# Nanobody designs against a zinc finger CGNR domain-containing protein

The target is a zinc finger CGNR domain-containing protein from Actinomycetes.

Target sequence: MPCPAELVRDFVNTYDVEAQADELSSPAELAVWLRERGLAEPRDRATDDDLHTAIALRETLRTALRREAAELPALPLMIRVRQGERPEPATAGGGVRGGLAAIAVSAVTASWDRLKVCAEGTCQWAFIDASKNRSRSWCSMRVCGNRTKTRAYRARKKGSRHPQGSNTDTV

Starting nanobody, numbered sequentially rather than by an antibody scheme: EVQLVESGGGLVQPGGSLTLSCAASGFTSTPAIMAWYRQAPGKKRELVAFIVINGIINYMDSVKGRFTISRDNAKNSVYLQMNSLRAEDTAVYYCAAYSNREPERSWGQGTLVTVSS

Predicted starting complex, target first:
């Protein structure tokens, strides 16, 4: 069973922004992706509405991982209180929508401050920041960090105003 | 009440171009996803392209490089520029929109695109 942060990372990464490629290309592909991770049963089928909900969840999570305000789609959740423990979120149903709800639960329970998307706008790949200060901004400094800095430098040389909202350099 | 109105369909020769438009109204918030689907006679409705409010875009493989989706969030409108049209692109094209607050997807009435010599 993947840890909550790994599940959210892997779900967000079903869309590759740079390649413009989507693993969630149909309801059937969504169902396969969920089954491979134990989030759906072999007989569960996805609808077109389930696919739209999954894409909305994924892209809303991508926005939230950029630390922007976001509102996740409505999904079947409940709050469970086990004896002697604090309340925690849980899924309220099965099927494909239950699997999507489990991903939303994982986003609540993950180490949120370590779960990020790459600050390079042409990349936006989700990653888990294992650095000591949780200060990493790019999935790879050698590739995406340098690409972002080069783009900002060229904008200034063209007489453009200093780019507002520059990507954070956390090295 | 949510309404989606498609326009721009018509008859075009192979290799030609069309622009489809869809205006959405009645949503309580800007749709998270706007999409184009199509359905050819005797076939299942298939997703052609979608565009997310955050700017993420995807296309089905057979239309990549030929079709361009865009949206105008101020007008709650989505567009599909279709270039290099082929006979297999003949279908009724449907606009769809999805809001996170109202997760049921809304559909338009469809606009017919016919590609023939």
């Amino acid at each position: 069973m993947p840890c909550p942060a790994e599940l959210v990372r892997d779900f967000v990464n079903t869309y590759d922004v740079e390649a413009q490629a989507d693993e969630l290309s149909s309801p059937a592909e969504l169902a396969v992706w969920l089954r491979e991770r134990g989030l759906a049963e072999p007989r569960d089928r996805a609808t077109d509405d389930d696919l739209h909900t999954a894409i909305a969840l994924r892209e809303t999570l991508r926005t939230a991982l950029r630390r922007e305000a976001a509102e996740l789609p409505a999904l079947p959740l409940m709050i469970r209180v086990r004896q002697g423990e604090r309340p925690e979120p849980a899924t309220a149903g099965g099927g494909v929508r239950g699997g999507l709800a489990a991903i939303a639960v994982s986003a609540v329970t993950a180490s949120w401050d370590r779960l990020k998307v790459c600050a390079e706008g042409t990349c936006q790949w989700a990653f888990i920041d294992a650095s000591k200060n949780r200060s990493r901004s790019w999935c790879s400094m050698r590739v995406c960090g340098n690409r972002t800095k080069t783009r900002a430098y060229r904008a200034r040389k063209k007489g453009s105003r200093h780019p507002q909202g520059s990507n954070t350099d956390t090295v | 009440e949510v309404q989606l109105v498609e326009s721009g369909g018509g008859l075009v020769q192979p290799g030609g171009s069309l622009t489809l438009s869809c205006a959405a109204s009645g949503f309580t918030s800007t749709p998270a996803i706007m999409a184009w689907y199509r359905q050819a006679p005797g076939k299942k409705r298939e997703l052609v392209a979608f565009i997310v409010i955050n700017g993420i875009i995807n296309y089905m493989d057979s239309v990549k490089g030929r079709f361009t989706i865009s949206r105008d969030n101020a007008k709650n409108s989505v567009y599909l520029q279709m270039n290099s049209l082929r006979a297999e692109d003949t279908a009724v094209y449907y606009c769809a929109a999805y809001s996170n607050r109202e997760p049921e997807r809304s559909w338009g009435q469809g606009t017919l695109v016919t590609v023939s010599s």

All structures and binding effects here come from computation, not measurement.

## Design 1: F50E/N54R/R105S

Once F50E/N54R/R105S is made, the predicted interaction with the target is severely undermined. In the starting design, our baseline, Phe50 rests on target Ile55, Asn54 grazes target Glu59 and Thr63, and Arg105 lies against target His52 while forming a salt bridge with target Asp49. The variant cannot be placed reliably, so its contacts are unknown, though serine is probably too short to cover the surface that arginine does.

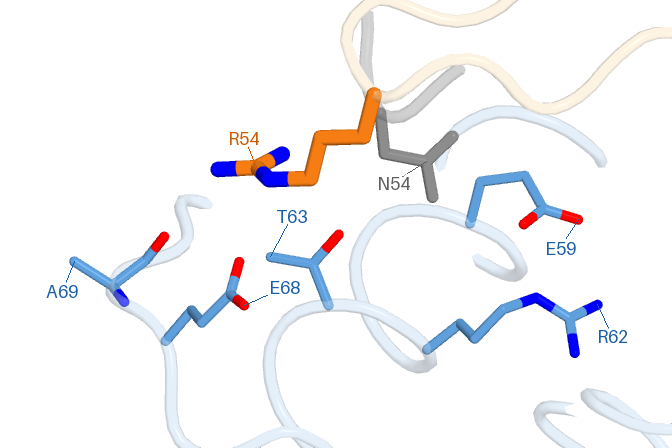
N54R laid onto the baseline pose near target Glu59, Arg62 and Thr63, with the old side chain gray, the new one orange and target residues blue. These views use one predicted model apiece and draw its polar contacts as dashes; only those that persist from model to model count as bonds in the text.

## Design 2: I33N/I56V/N58F

With I33N/I56V/N58F installed, the nanobody is expected to be a far inferior binder. In the baseline, Ile33 covers Ile55 and Ala56 on a target helix, Ile56 touches target Tyr15, Val17 and Glu59, and Asn58 leans on that same tyrosine. No convincing complex emerges. A polar amide at binder position 33 may suit the nonpolar patch poorly, and phenylalanine may crowd position 58, but neither is tested alone.

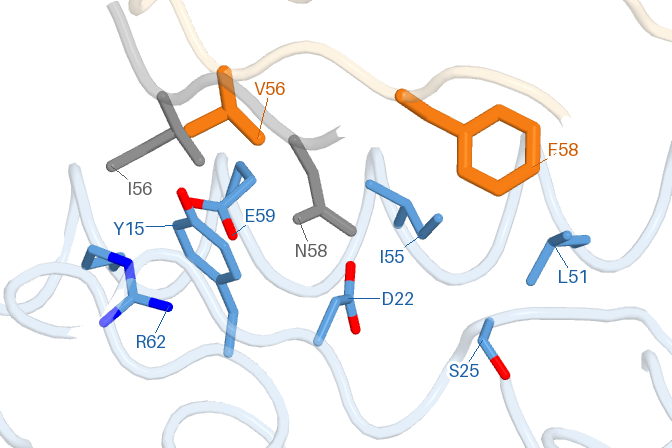
I56V and N58F, with target Tyr15, Asp22, Ile55 and Glu59.

## Design 3: F50E/I56V/R105H

Our model estimates that F50E/I56V/R105H leaves binding about the same. Glu50 trades packing on target Ile55 for a hydrogen bond to target His52, though it approaches the like charge of target Asp22. Val56 keeps target Tyr15 and Glu59 but loses Val17. His105 gives up the salt bridge, yet packs against and hydrogen-bonds to target Asp49 and His52.

The pose also shifts: binder Asn58 moves from target Tyr15 to Asp22, and binder Lys64 releases the backbone of target Gln20, while binder Ile33 and Asn54 gain packing on target His52 and Glu59, respectively. Gains and losses plausibly cancel, and the baseline stays. F50E is thus tolerable in some company, which turns suspicion in design 1 toward the other replacements.

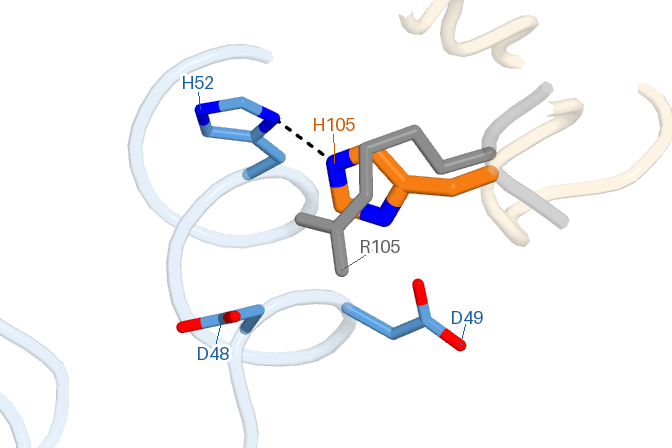
R105H beside target Asp48, Asp49 and His52.

## Design 4: A35R/N54S

The A35R/N54S variant loses much of its predicted affinity. Both original residues make only glancing contact, Ala35 with target His52 and Asn54 with target Glu59 and Thr63, so lost contacts hardly explain the result. My guess, without a dependable pose, is that a long, charged arginine cannot fit where alanine's methyl group sits.

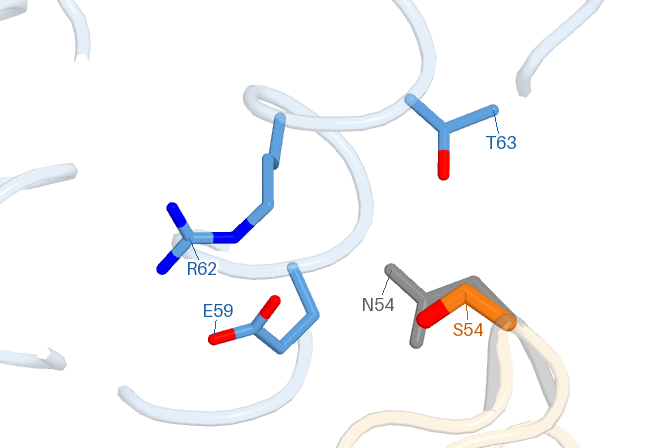
N54S laid onto the baseline pose near target Glu59, Arg62 and Thr63.

## Design 5: I33V/N100Y

Once I33V/N100Y is made, the modelled interaction is greatly weakened. Baseline Asn100, in CDR3, hydrogen-bonds to target Thr60 and the backbone of target Glu71, nestles against target Leu72 and Pro73, and pairs backbone to backbone with target Ala74. A bulky tyrosine is unlikely to reproduce that small amide's fit. Valine also shortens binder Ile33 over target Ile55 and Ala56, and with the pose uncertain, either replacement could contribute.

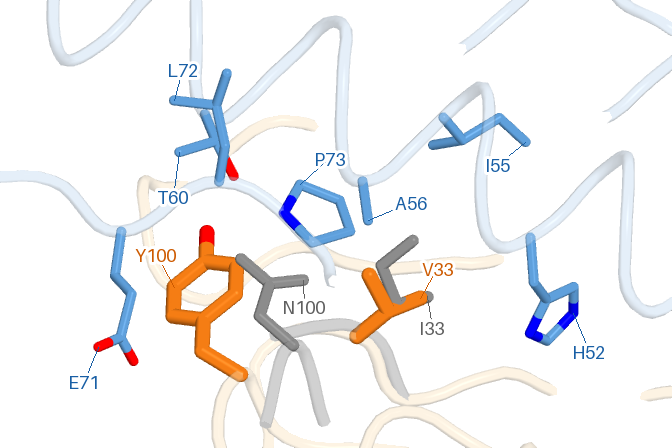
N100Y and I33V laid onto the baseline pose, with target Ile55, Ala56, Thr60 and Glu71 to Pro73.

## Design 6: I57T/S99D/R105I

With I57T/S99D/R105I installed, the nanobody is predicted to be a far superior binder. Ile105 loses arginine's salt bridge but packs across target Asp48, Asp49 and His52, with a backbone hydrogen bond to Asp49. Thr57 retains the backbone bond to target Tyr15, and binder position 99 makes no lasting target contact before or after. Binder Ile33 now reaches target His52, and binder Glu104 settles against target Asp49 despite their like charges.

A compact, branched side chain may serve this acidic patch better than a flexible, charged one, although Asp99 could also help indirectly by shaping CDR3. All three replacements go forward as the new baseline.

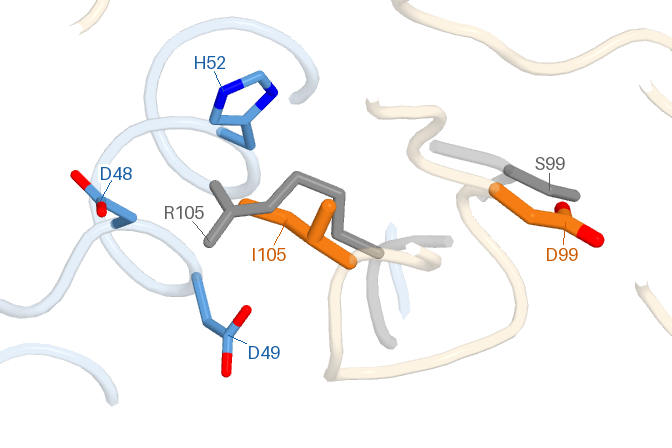
R105I and S99D, with target Asp48, Asp49 and His52.

## Design 7: N58R/N100V

Our model estimates that N58R/N100V sharply diminishes binding relative to the new baseline. There, Asn58 lies against target Tyr15, and Asn100 engages the target loop from Glu71 to Ala74. The variant has no trustworthy pose, but valine cannot make side-chain hydrogen bonds, and arginine may be too long for the space beside the tyrosine.

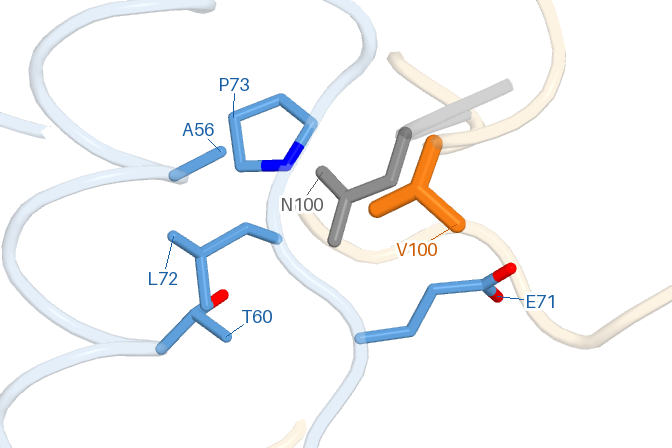
N100V laid onto the baseline pose near target Thr60, Glu71, Leu72 and Pro73.

## Design 8: A35Q/V52R/Y98N

The A35Q/V52R/Y98N variant suffers a large loss of computed affinity. Baseline Tyr98 spans target His52, Thr53, Ala56 and Pro73 and hydrogen-bonds to Thr53, linking helix and loop in a way asparagine probably cannot. The other replacements add bulk where binder Ala35 brushes target His52 and binder Val52 meets target Glu59. With no reliable complex, lost packing and crowding cannot be told apart.

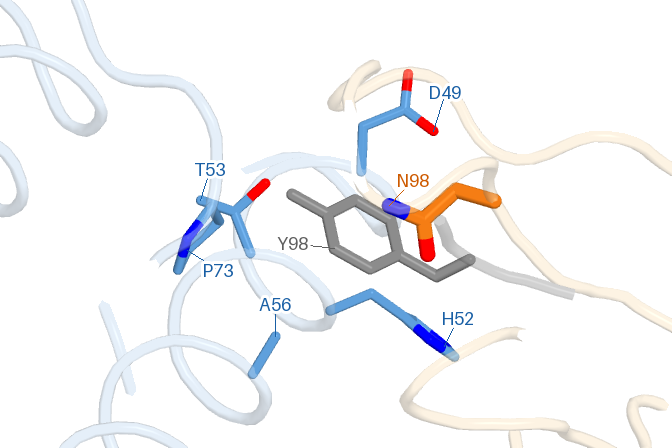
Y98N laid onto the baseline pose, with target His52, Thr53, Ala56 and Pro73.

## Design 9: N58Q/I105Y

Once N58Q/I105Y is made, the predicted interaction is badly undermined. Glutamine lengthens the amide resting on target Tyr15, while tyrosine puts a large ring where Ile105 fits against target Asp48, Asp49 and His52. Either site may have little room to spare, though the variant's placement is too uncertain to confirm that.

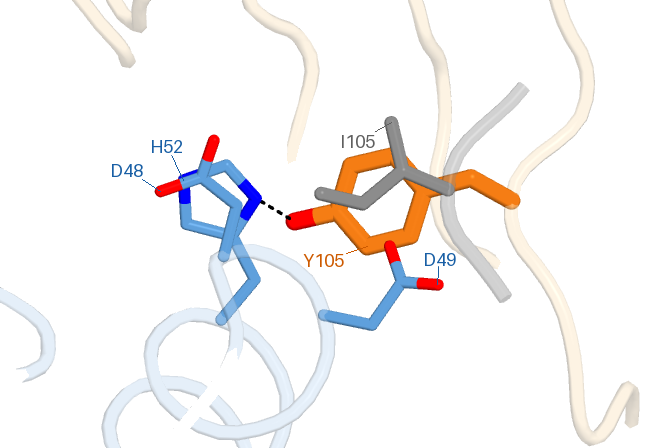
I105Y beside target Asp48, Asp49 and His52.

## Design 10: V52G/I56S/T57S

With V52G/I56S/T57S installed, the nanobody is expected to bind far more weakly. In the baseline's CDR2, Val52 and Ile56 press on target Glu59, while Ile56 and the Thr57 backbone engage target Tyr15. Every replacement removes side-chain carbon, and no clear pose remains. The likely cost is nonpolar packing, perhaps compounded by glycine loosening the loop.

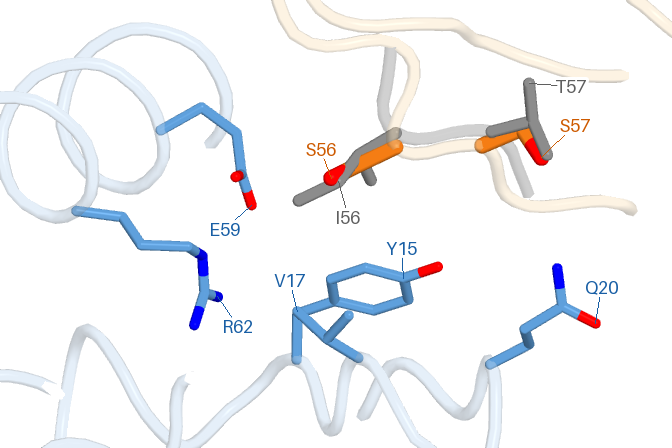
I56S and T57S, with target Tyr15, Val17 and Glu59.

## Design 11: F50N/V52K

Our model estimates that F50N/V52K greatly diminishes binding. It replaces the ring on target Ile55 and the valine against target Glu59, leaving no credible pose. Lysine near glutamate looks attractive, but as with arginine in design 8, the complementary charge does not rescue the combination. Binder position 52 may need compact packing instead, although F50N could also account for the loss.

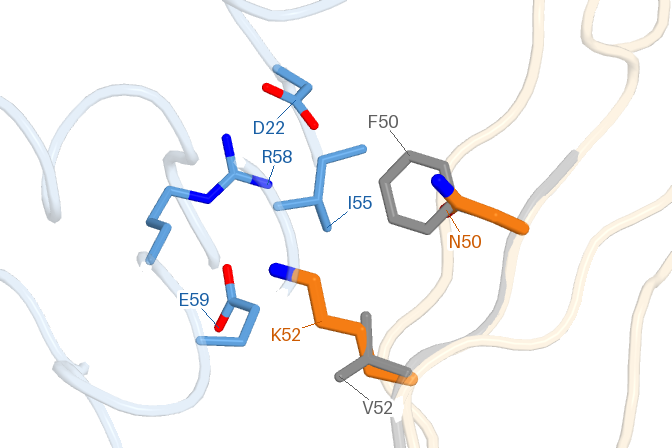
V52K and F50N laid onto the baseline pose near target Asp22, Ile55, Arg58 and Glu59.

## Design 12: F50R/N58D

The F50R/N58D variant is predicted to lose a great deal of affinity. Arg50 still lies on target Ile55, as phenylalanine does. Asp58, however, loses target Tyr15 and finds no steady partner, and binder Thr57 loses its backbone bond to that tyrosine. This edge of CDR2 seems to loosen, possibly because target Asp22 repels the new carboxylate, though arginine's part is not separated out.

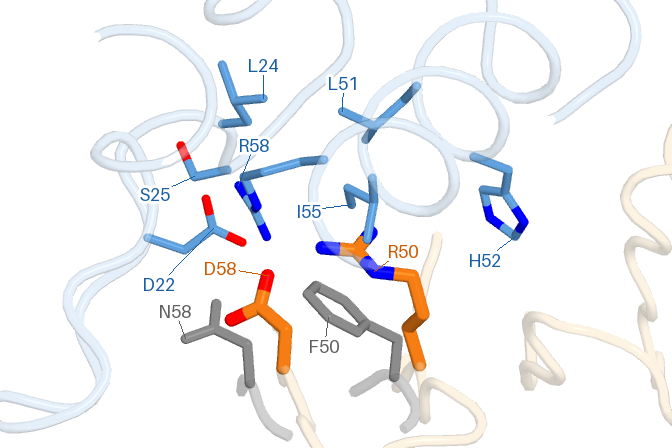
F50R and N58D, with target Asp22, His52, Ile55 and Arg58.

## Design 13: T57I/P103A

Once T57I/P103A is made, the modelled interaction is strengthened. Pro103 only skims target Asp49, Thr53 and Arg97, whereas Ala103 sits against target Ala74 and makes a backbone hydrogen bond to target Arg97. Binder Glu104 also stops packing on target Asp49, though their charges remain close. Removing the proline ring plausibly lets CDR3 settle better. The restored Ile57 keeps the backbone bond to target Tyr15, and both replacements enter the baseline.

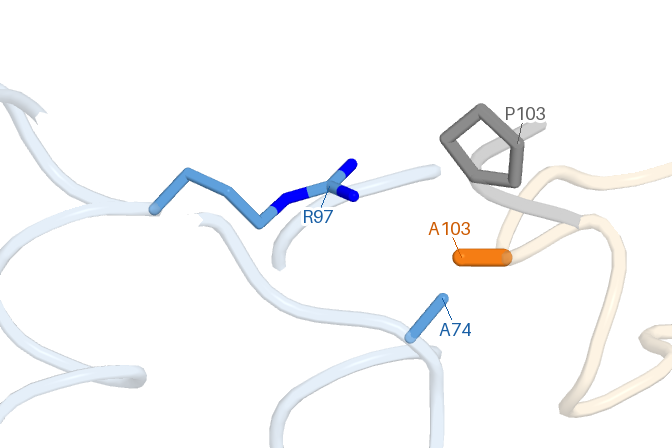
P103A beside target Ala74 and Arg97.

## Design 14: I57A/A103P/I105L

With I57A/A103P/I105L installed, the nanobody is predicted to be a much poorer binder. Pro103 loses the packing on target Ala74 and the bond to target Arg97, mirroring design 13. Leu105 still touches target Asp49 and His52 but loses Asp48 and the backbone bond to Asp49, suggesting that shape matters as well as hydrophobicity. Ala57 keeps its bond to target Tyr15 and binder Asn58 gains one to target Asp22, so the visible losses lie in CDR3.

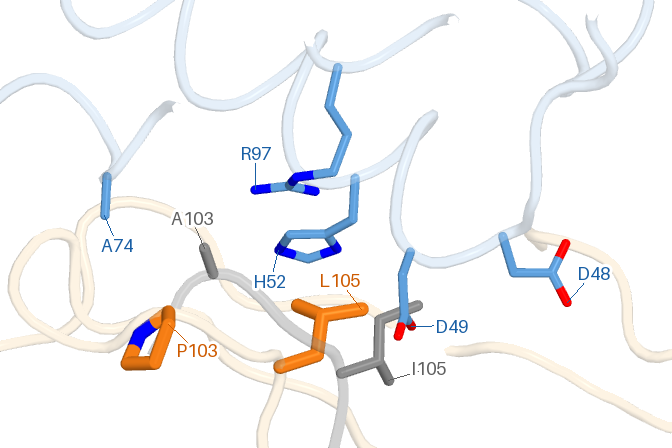
I105L and A103P, with target Asp48, Asp49, His52, Ala74 and Arg97.

## Design 15: I57T/R101I/A103I

Our model estimates that I57T/R101I/A103I diminishes binding. Arg101's salt bridge to target Glu71 disappears, and Ile101 scarcely reaches target Ala74. Ile103 keeps alanine's contacts and adds packing on target Pro73 and Arg97, while Thr57 preserves the backbone bond to target Tyr15. The missing salt bridge is the likeliest cost, apparently outweighing the extra packing, and the baseline stands.

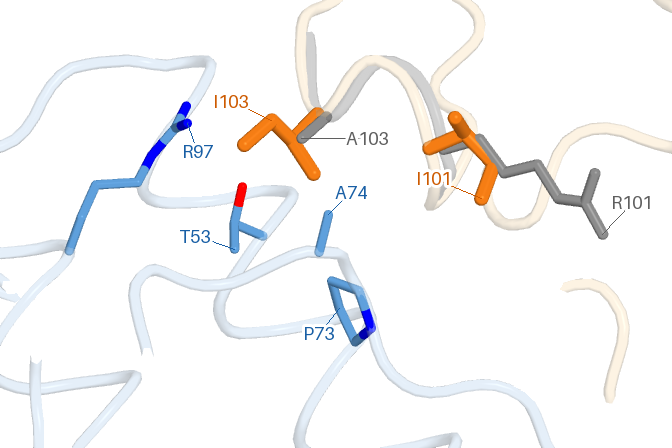
A103I and R101I, with the old binder laid onto the new pose, near target Pro73, Ala74 and Arg97.

## The final design

Design 13 is the best overall. It differs from the start by S99D/P103A/R105I and is predicted to bind far better, with a confidently modelled interface.

Final sequence: EVQLVESGGGLVQPGGSLTLSCAASGFTSTPAIMAWYRQAPGKKRELVAFIVINGIINYMDSVKGRFTISRDNAKNSVYLQMNSLRAEDTAVYYCAAYDNREAEISWGQGTLVTVSS

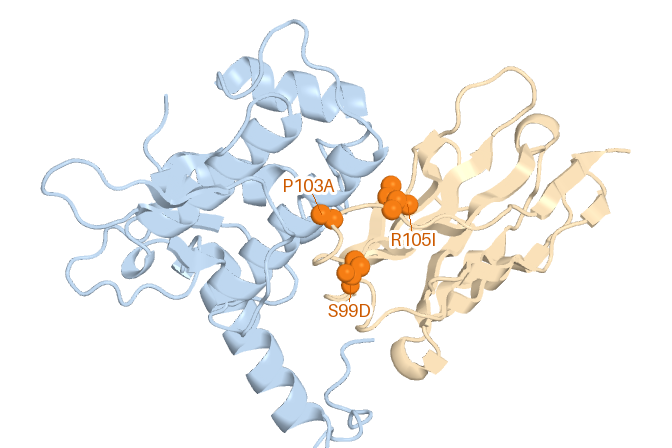
The whole final complex, with the target pale blue, the binder pale orange and the side chains changed by S99D/P103A/R105I as orange spheres.

## What this target wants from a binder

The predictions favor nonpolar and aromatic cover along the target helix from Asp48 to Glu59, supplied by binder Ile33, Tyr37, Phe50, Val52, Ile56, Tyr98 and Ile105. Around it, they favor a small amide at binder position 100 against the target loop, Asn58 and a backbone bond from binder position 57 at target Tyr15, and alanine over proline at binder position 103. Salt bridges join binder Arg101 to target Glu71 and binder Arg45 to target Asp48.

Since the replacements always come in groups, individual preferences remain inferences. The predictions argue against enlarging binder Ala35, replacing Asn58, Tyr98 or Asn100, stripping CDR2 of nonpolar side chains, or exchanging Ile105 for leucine or tyrosine. Nor does every acidic target residue call for a positive partner: the favored design keeps Arg101 but uses compact, branched hydrocarbon at binder positions 52 and 105.